How does a small protein grip a helical surface where greasy side chains lie right beside charged ones? Covering leucines and isoleucines releases water favorably, but covering a charge is costly unless a partner replaces the water it loses. Our target, a MerR-like DNA binding protein from Flavobacteriaceae, poses this problem to an 82-residue minibinder.

Target sequence: MKSTEYITVTQLCTQYKVTSQWFHKLHDTGLIHITTVEEQPCVSLQAIHQVDKIMRLHQELHVNAEGIDIILNLLEKIDTLQLEMNSLKSRLNIYDTEQ

Starting binder: SDEEEAVRKFRAFVKATAERNERLIKDGSPAEKAFGKLALILLDDQVAQNPDVKDPEALEQVMQRITLYPIVFGAIFLGPNQ

Every structure here is computed, and every statement about binding is a prediction from the modeled interface, not a measurement.

At the start, binder helix 2 lies against target L57 and L61 and forms salt bridges with target K53 and R56. Binder helix 3 covers target L74, L75 and I78 and makes polar contacts with target D79, Q82 and N86. Each round makes substitutions in the best design so far, and only an improvement is carried forward.

## Round 1: P51A

Binder P51 sits in a loop and has no lasting contact with the target. Versus the starting design, P51A is predicted to bind better, and it is kept. Alanine makes no lasting contact either, but binder Q61 and R65 gain hydrogen bonds to target Q82, while binder A48 leaves target H49. A less constrained loop may let the helices settle differently.

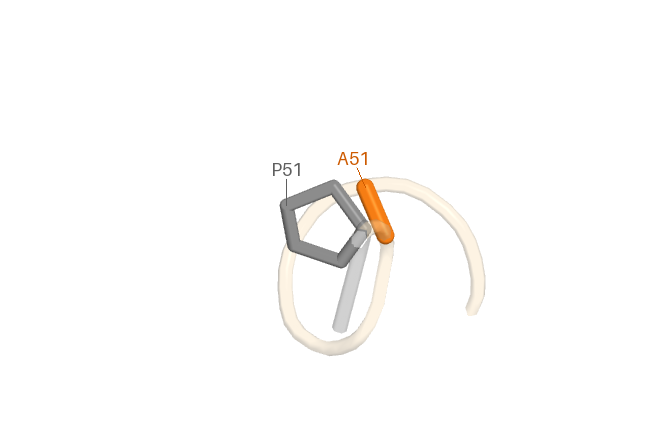
P51A, with the old binder overlaid on the new pose and no target residue near enough to draw; close-ups show old side chains in gray, new ones in orange and target residues in blue. Throughout, dashed lines are the polar contacts of just the one model drawn; a bond that most other predictions lack is treated as absent in the text.

## Round 2: D45E

D45, on binder helix 2, rests against target K53 and forms a salt bridge with it. Our model suggests that D45E leaves recognition of the target about the same, so aspartate stays. Glutamate keeps both interactions, probably because the flexible lysine accommodates an extra methylene.

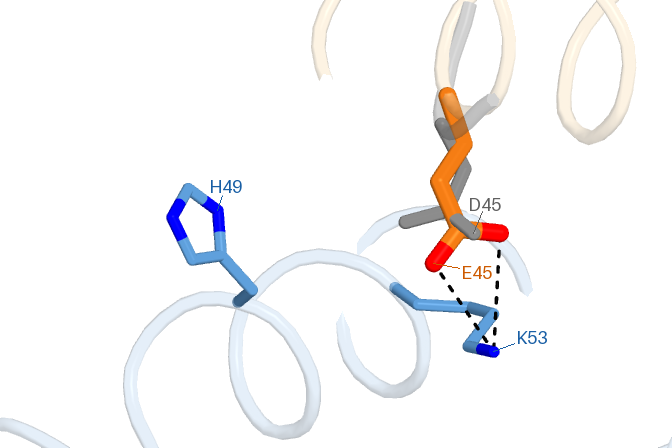
D45E beside target H49 and K53.

## Round 3: D45Y

The same partner of target K53 now becomes tyrosine. The D45Y variant is expected to bind far less tightly than the best design so far. No reliable pose emerges. Since either acid serves here, lost charge pairing is a likely cause, though the ring's bulk may contribute.

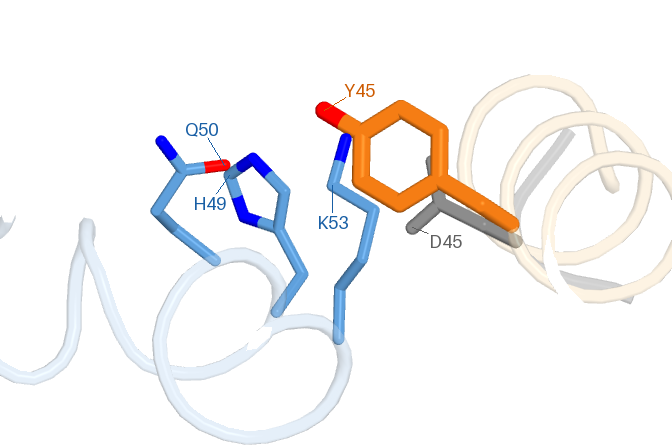
D45Y overlaid on the earlier pose, with target H49, Q50 and K53.

## Round 4: L38P/F73N

Binder L38, on helix 2, touches target L61 and I71, while F73, on helix 3, covers target I71, L74 and L75. In the calculations, L38P/F73N appears to compromise binding. The new contacts are uncertain. Proline may disrupt the helix and asparagine may suit the greasy patch poorly, but their effects cannot be separated.

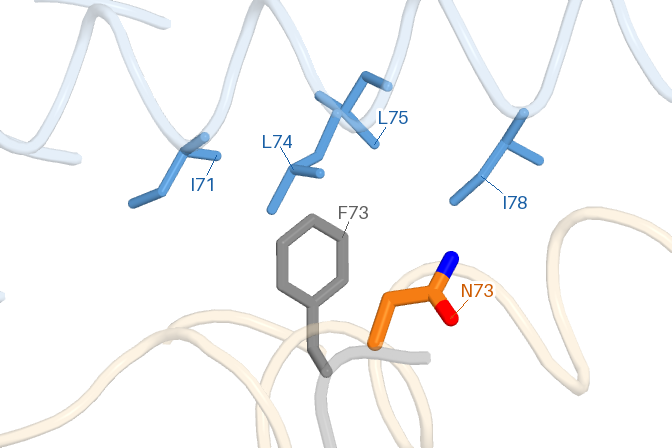
F73N overlaid on the earlier pose, with target I71, L74, L75 and I78.

## Round 5: I41T

I41, on binder helix 2, nestles against target R56, L57 and L61. Versus the best design so far, I41T is predicted to bind about equally well, and it is not adopted. Threonine only grazes those residues and target E60. Meanwhile, binder Q64 and L68 reach target M85, and binder V72 reaches target L74, which may compensate.

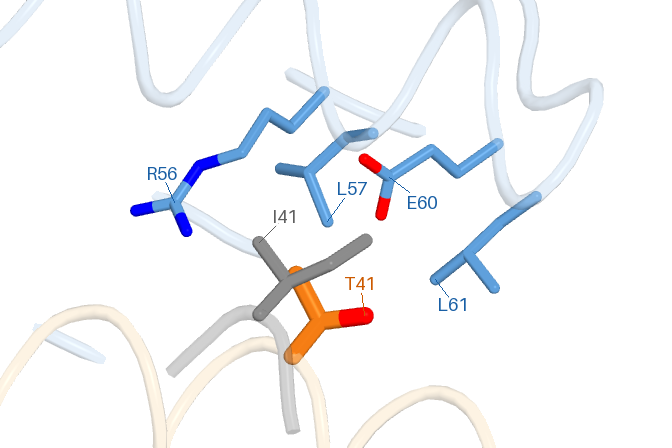
I41T among target R56, L57, E60 and L61.

## Round 6: L42A/F73W

Binder L42, on helix 2, touches target L75, which binder F73 covers along with target I71 and L74. Our model suggests that L42A/F73W greatly hinders recognition. The variant cannot be placed with confidence. Alanine could leave a hollow, tryptophan could crowd the patch, or both.

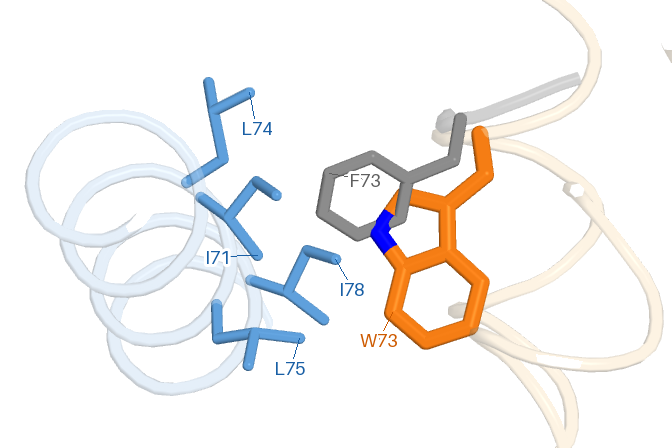
F73W facing target I71, L74, L75 and I78.

## Round 7: I41D/Q64N

Binder I41 contacts target R56, L57 and L61, and Q64, on helix 3, touches and hydrogen-bonds to target Q82. By prediction, the I41D/Q64N variant should bind much less tightly than the best design so far. Its pose is unresolved. Aspartate may bury a charge against leucines, and the shorter asparagine may miss its partner.

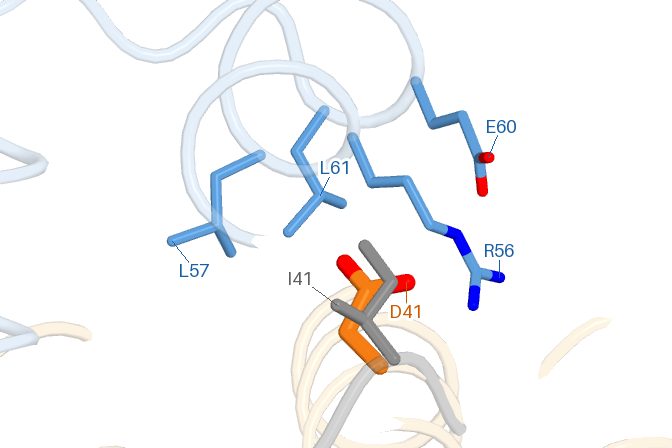
I41D overlaid on the earlier pose, with target R56, L57, E60 and L61.

## Round 8: I41Q

Here the isoleucine facing target R56, L57 and L61 changes alone. As modeled, I41Q appears to compromise binding severely, leaving no trustworthy pose. Polarity alone is an unlikely explanation, because threonine is tolerated. Threonine and isoleucine are both compact and branched at the beta carbon, so shape may matter more.

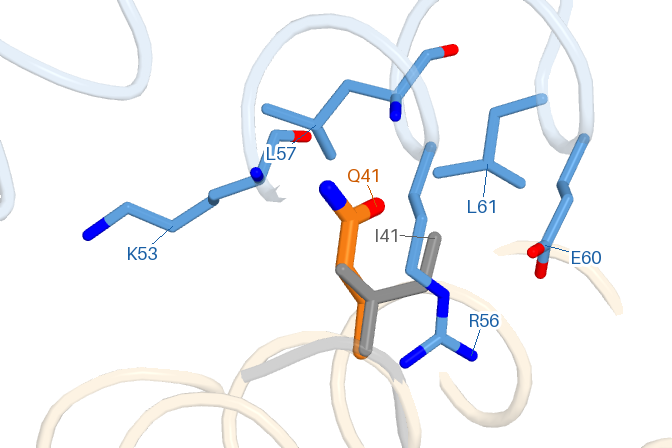
I41Q overlaid on the earlier pose, with target K53, R56, L57, E60 and L61.

## Round 9: L38W

Binder L38, lying against target L61 and I71, becomes tryptophan. Versus the best design so far, L38W is predicted to bind worse. Its placement is uncertain, but both residues are hydrophobic, which suggests that the indole is too large or the wrong shape.

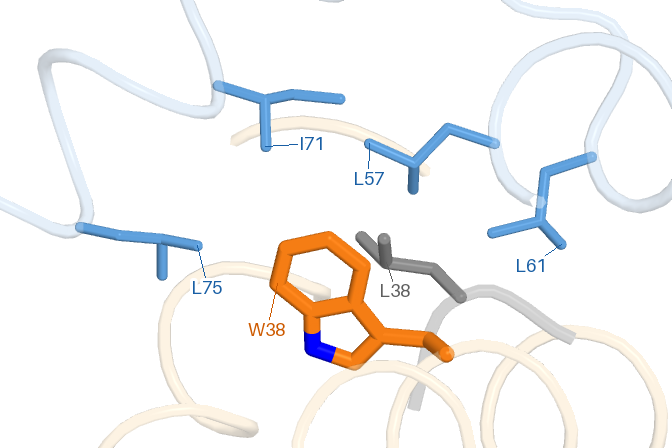
L38W near target L57, L61, I71 and L75.

## Round 10: L42V/D44W

On binder helix 2, L42 touches target L75, and D44 lies against target R56 in a salt bridge. Our model suggests that L42V/D44W strongly hinders recognition, and it offers no dependable pose. Tryptophan cannot form the salt bridge, while valine has less reach than leucine and suits helices less well. Either could be responsible.

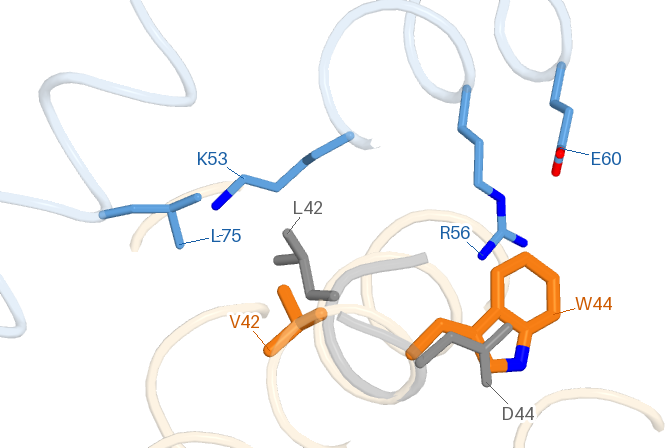
L42V/D44W overlaid on the earlier pose, with target K53, R56, E60 and L75.

## Round 11: E5K/A39N

Neither E5, on binder helix 1, nor A39, on helix 2, touches the target consistently. The E5K/A39N variant is expected to bind more tightly than the best design so far, and both substitutions join P51A. The new residues also lack lasting target contacts, so the interface does not explain the gain.

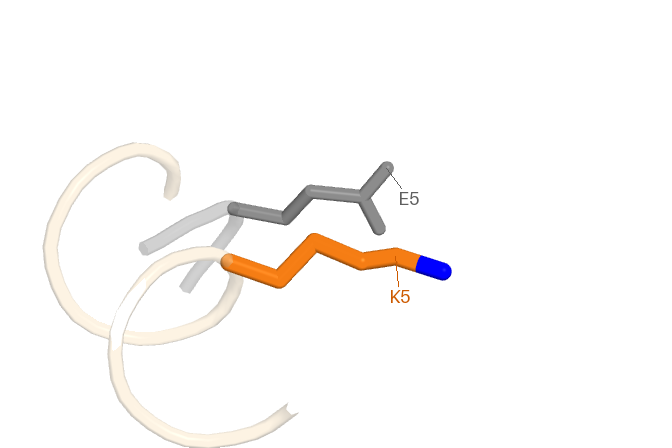
E5K, with no target residue close enough to draw.

## Round 12: I25V/Q49R

Binder I25, on helix 1, has no stable target contact, and Q49, on helix 2, just brushes target H49. In the calculations, I25V/Q49R appears to be neutral, and the pair is set aside. Arginine leans on target H49 and hydrogen-bonds to target Q50, but also approaches the positive target K53. Repulsion may offset the new contacts, or valine may mask a benefit.

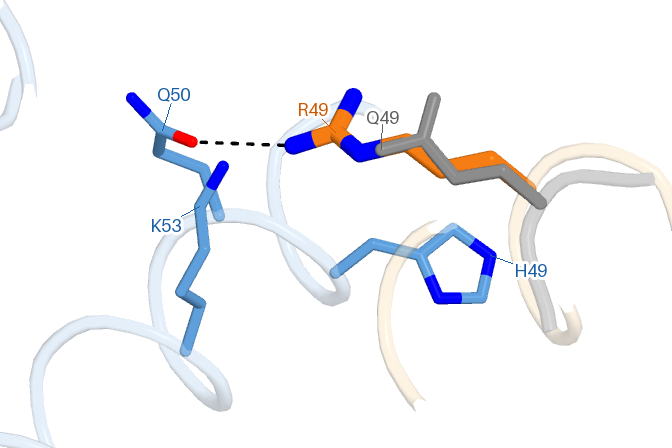
Q49R beside target H49, Q50 and K53.

## Round 13: Q49R/K54T/P70M

Binder Q49, skimming target H49, now changes along with loop residue K54 and helix 3 residue P70, neither in steady contact with the target. Versus the best design so far, Q49R/K54T/P70M is predicted to bind far better, and all three are kept.

R49 repeats its contacts from round 12, and T54 and M70 make no lasting ones. Binder Y69 gains packing and a hydrogen bond with target D79, binder L68 meets target Q82, and binder F73 loses target I71. Removing proline may regularize helix 3, but no variant isolates that substitution.

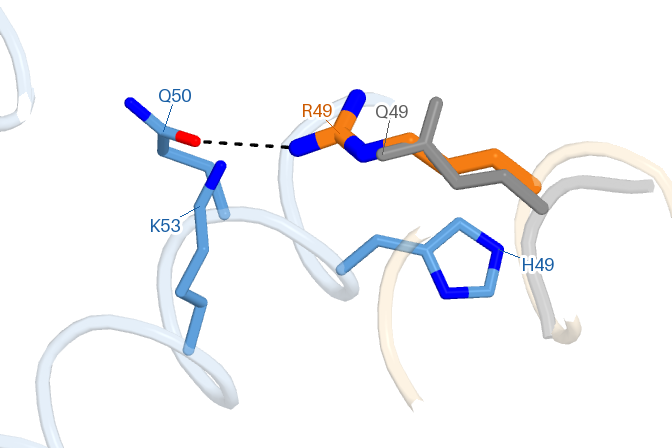
Q49R in the triple variant, with target H49, Q50 and K53.

## Round 14: I41Y

Binder I41 still sits against target R56, L57 and L61. Our model suggests that I41Y greatly hinders recognition. No convincing pose is found. A long aromatic side chain plausibly overfills a space that accepts isoleucine or threonine.

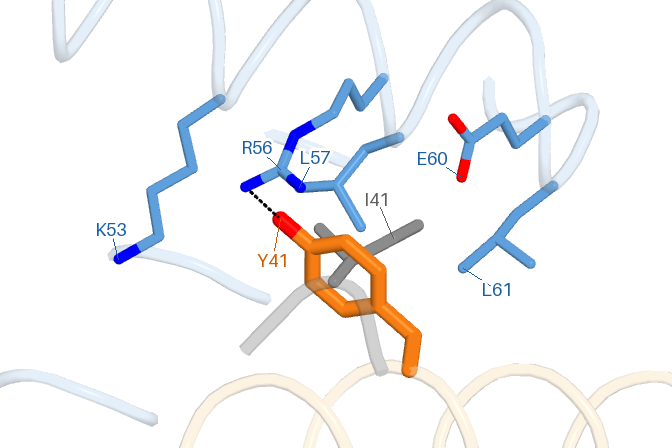
I41Y among target K53, R56, L57, E60 and L61.

## Round 15: A34V/L40A/R65H

On binder helix 2, A34 grazes target L61 and L40 grazes target R56. R65, on helix 3, forms a salt bridge with target D79 and a hydrogen bond with target Q82. The A34V/L40A/R65H variant is expected to bind far less tightly than the best design so far. Its contacts are unresolved. Histidine, shorter and mostly neutral, probably loses the salt bridge, though the other substitutions may contribute.

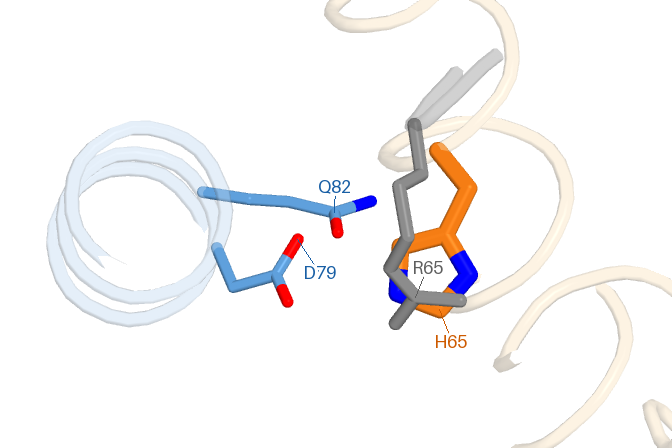
R65H overlaid on the earlier pose, with target D79 and Q82.

## Round 16: I41W/R49N/Q64W

Binder I41 touches target R56, L57 and L61; binder R49 engages target H49 and Q50; and binder Q64 hydrogen-bonds to target Q82. As modeled, I41W/R49N/Q64W appears to compromise binding severely, with no reliable pose. Crowding at position 41 would fit the tyrosine result, but two hydrogen-bonding residues change as well.

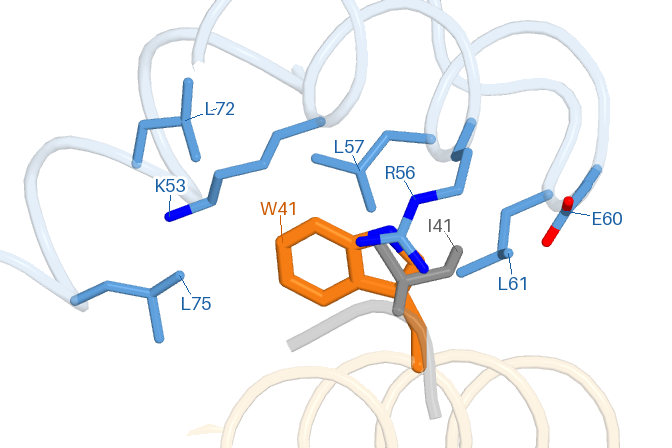
I41W with nearby target residues, including R56, L57, E60 and L61.

## Round 17: L68M

L68, on binder helix 3, rests against target Q82. Versus the best design so far, L68M is predicted to bind worse. Methionine reaches target I78, Q82 and M85, and binder Q64 gains a hydrogen bond to target N86. However, binder Q61 and Q64 lose their hydrogen bonds to target Q82, which may outweigh the broader packing.

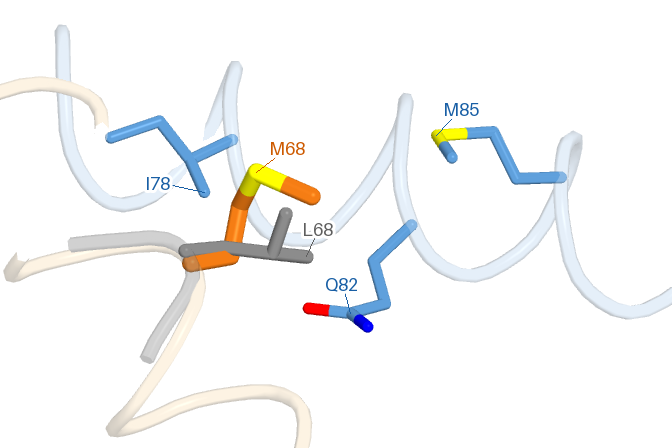
L68M against target I78, Q82 and M85.

## Round 18: R65S/L68Q

Binder R65 pairs with target D79 and hydrogen-bonds to target Q82, which binder L68 also touches. Our model suggests that R65S/L68Q strongly hinders recognition. Glutamine still meets target Q82, but serine scarcely reaches target D79. Binder Q61 loses its hydrogen bonds to target Q82, while binder Q64 gains one to target N86. The missing salt bridge is a plausible cause, although R65 never changes alone.

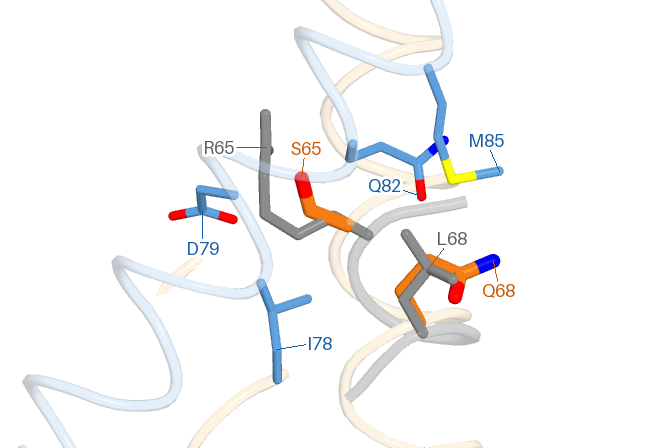
R65S/L68Q with target I78, D79, Q82 and M85.

## What this target wants

The best design overall carries E5K/A39N/Q49R/P51A/K54T/P70M and is predicted to bind far better than the start.

Final binder: SDEEKAVRKFRAFVKATAERNERLIKDGSPAEKAFGKLNLILLDDQVARNADVTDPEALEQVMQRITLYMIVFGAIFLGPNQ

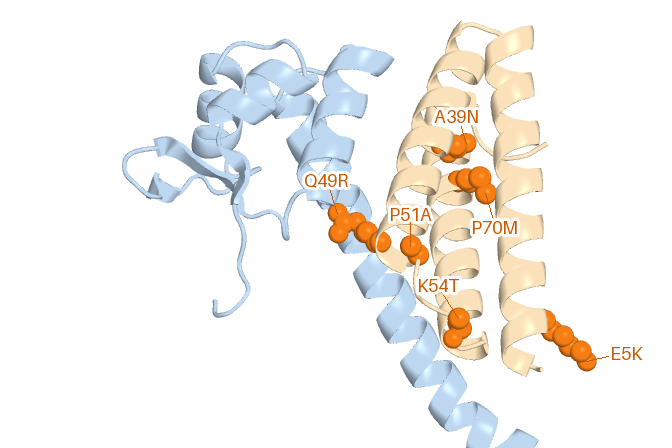
The final complex, with the target pale blue, the binder pale orange and side chains that differ from the start as orange spheres.

Of the six new residues, only R49 contacts the target steadily, and its own contribution is unresolved. Two of the three predicted gains involve replacing a proline, so positions away from the interface deserve attention.

On binder helix 2, the predictions favor moderately sized hydrophobic residues: L38 against target L61, L42 against target L75, and a compact, beta-branched residue at 41, where threonine also serves. Beside them belong acids, with D44 facing target R56 and aspartate or glutamate at 45 facing target K53.

On binder helix 3, they favor Y69, V72 and F73 over the patch of target L74, L75 and I78, with R65 and Y69 bonding to target D79. Binder Q61, Q64 and R65 supply hydrogen bonds to target Q82, with leucine at 68 alongside.

The predictions argue most directly against large aromatics at binder positions 38, 41 and 45, glutamine at 41 and methionine at 68. Combined substitutions also suggest, less certainly, avoiding changes that break the salt bridges at 44 and 65 or reshape the packing at 42 and 73.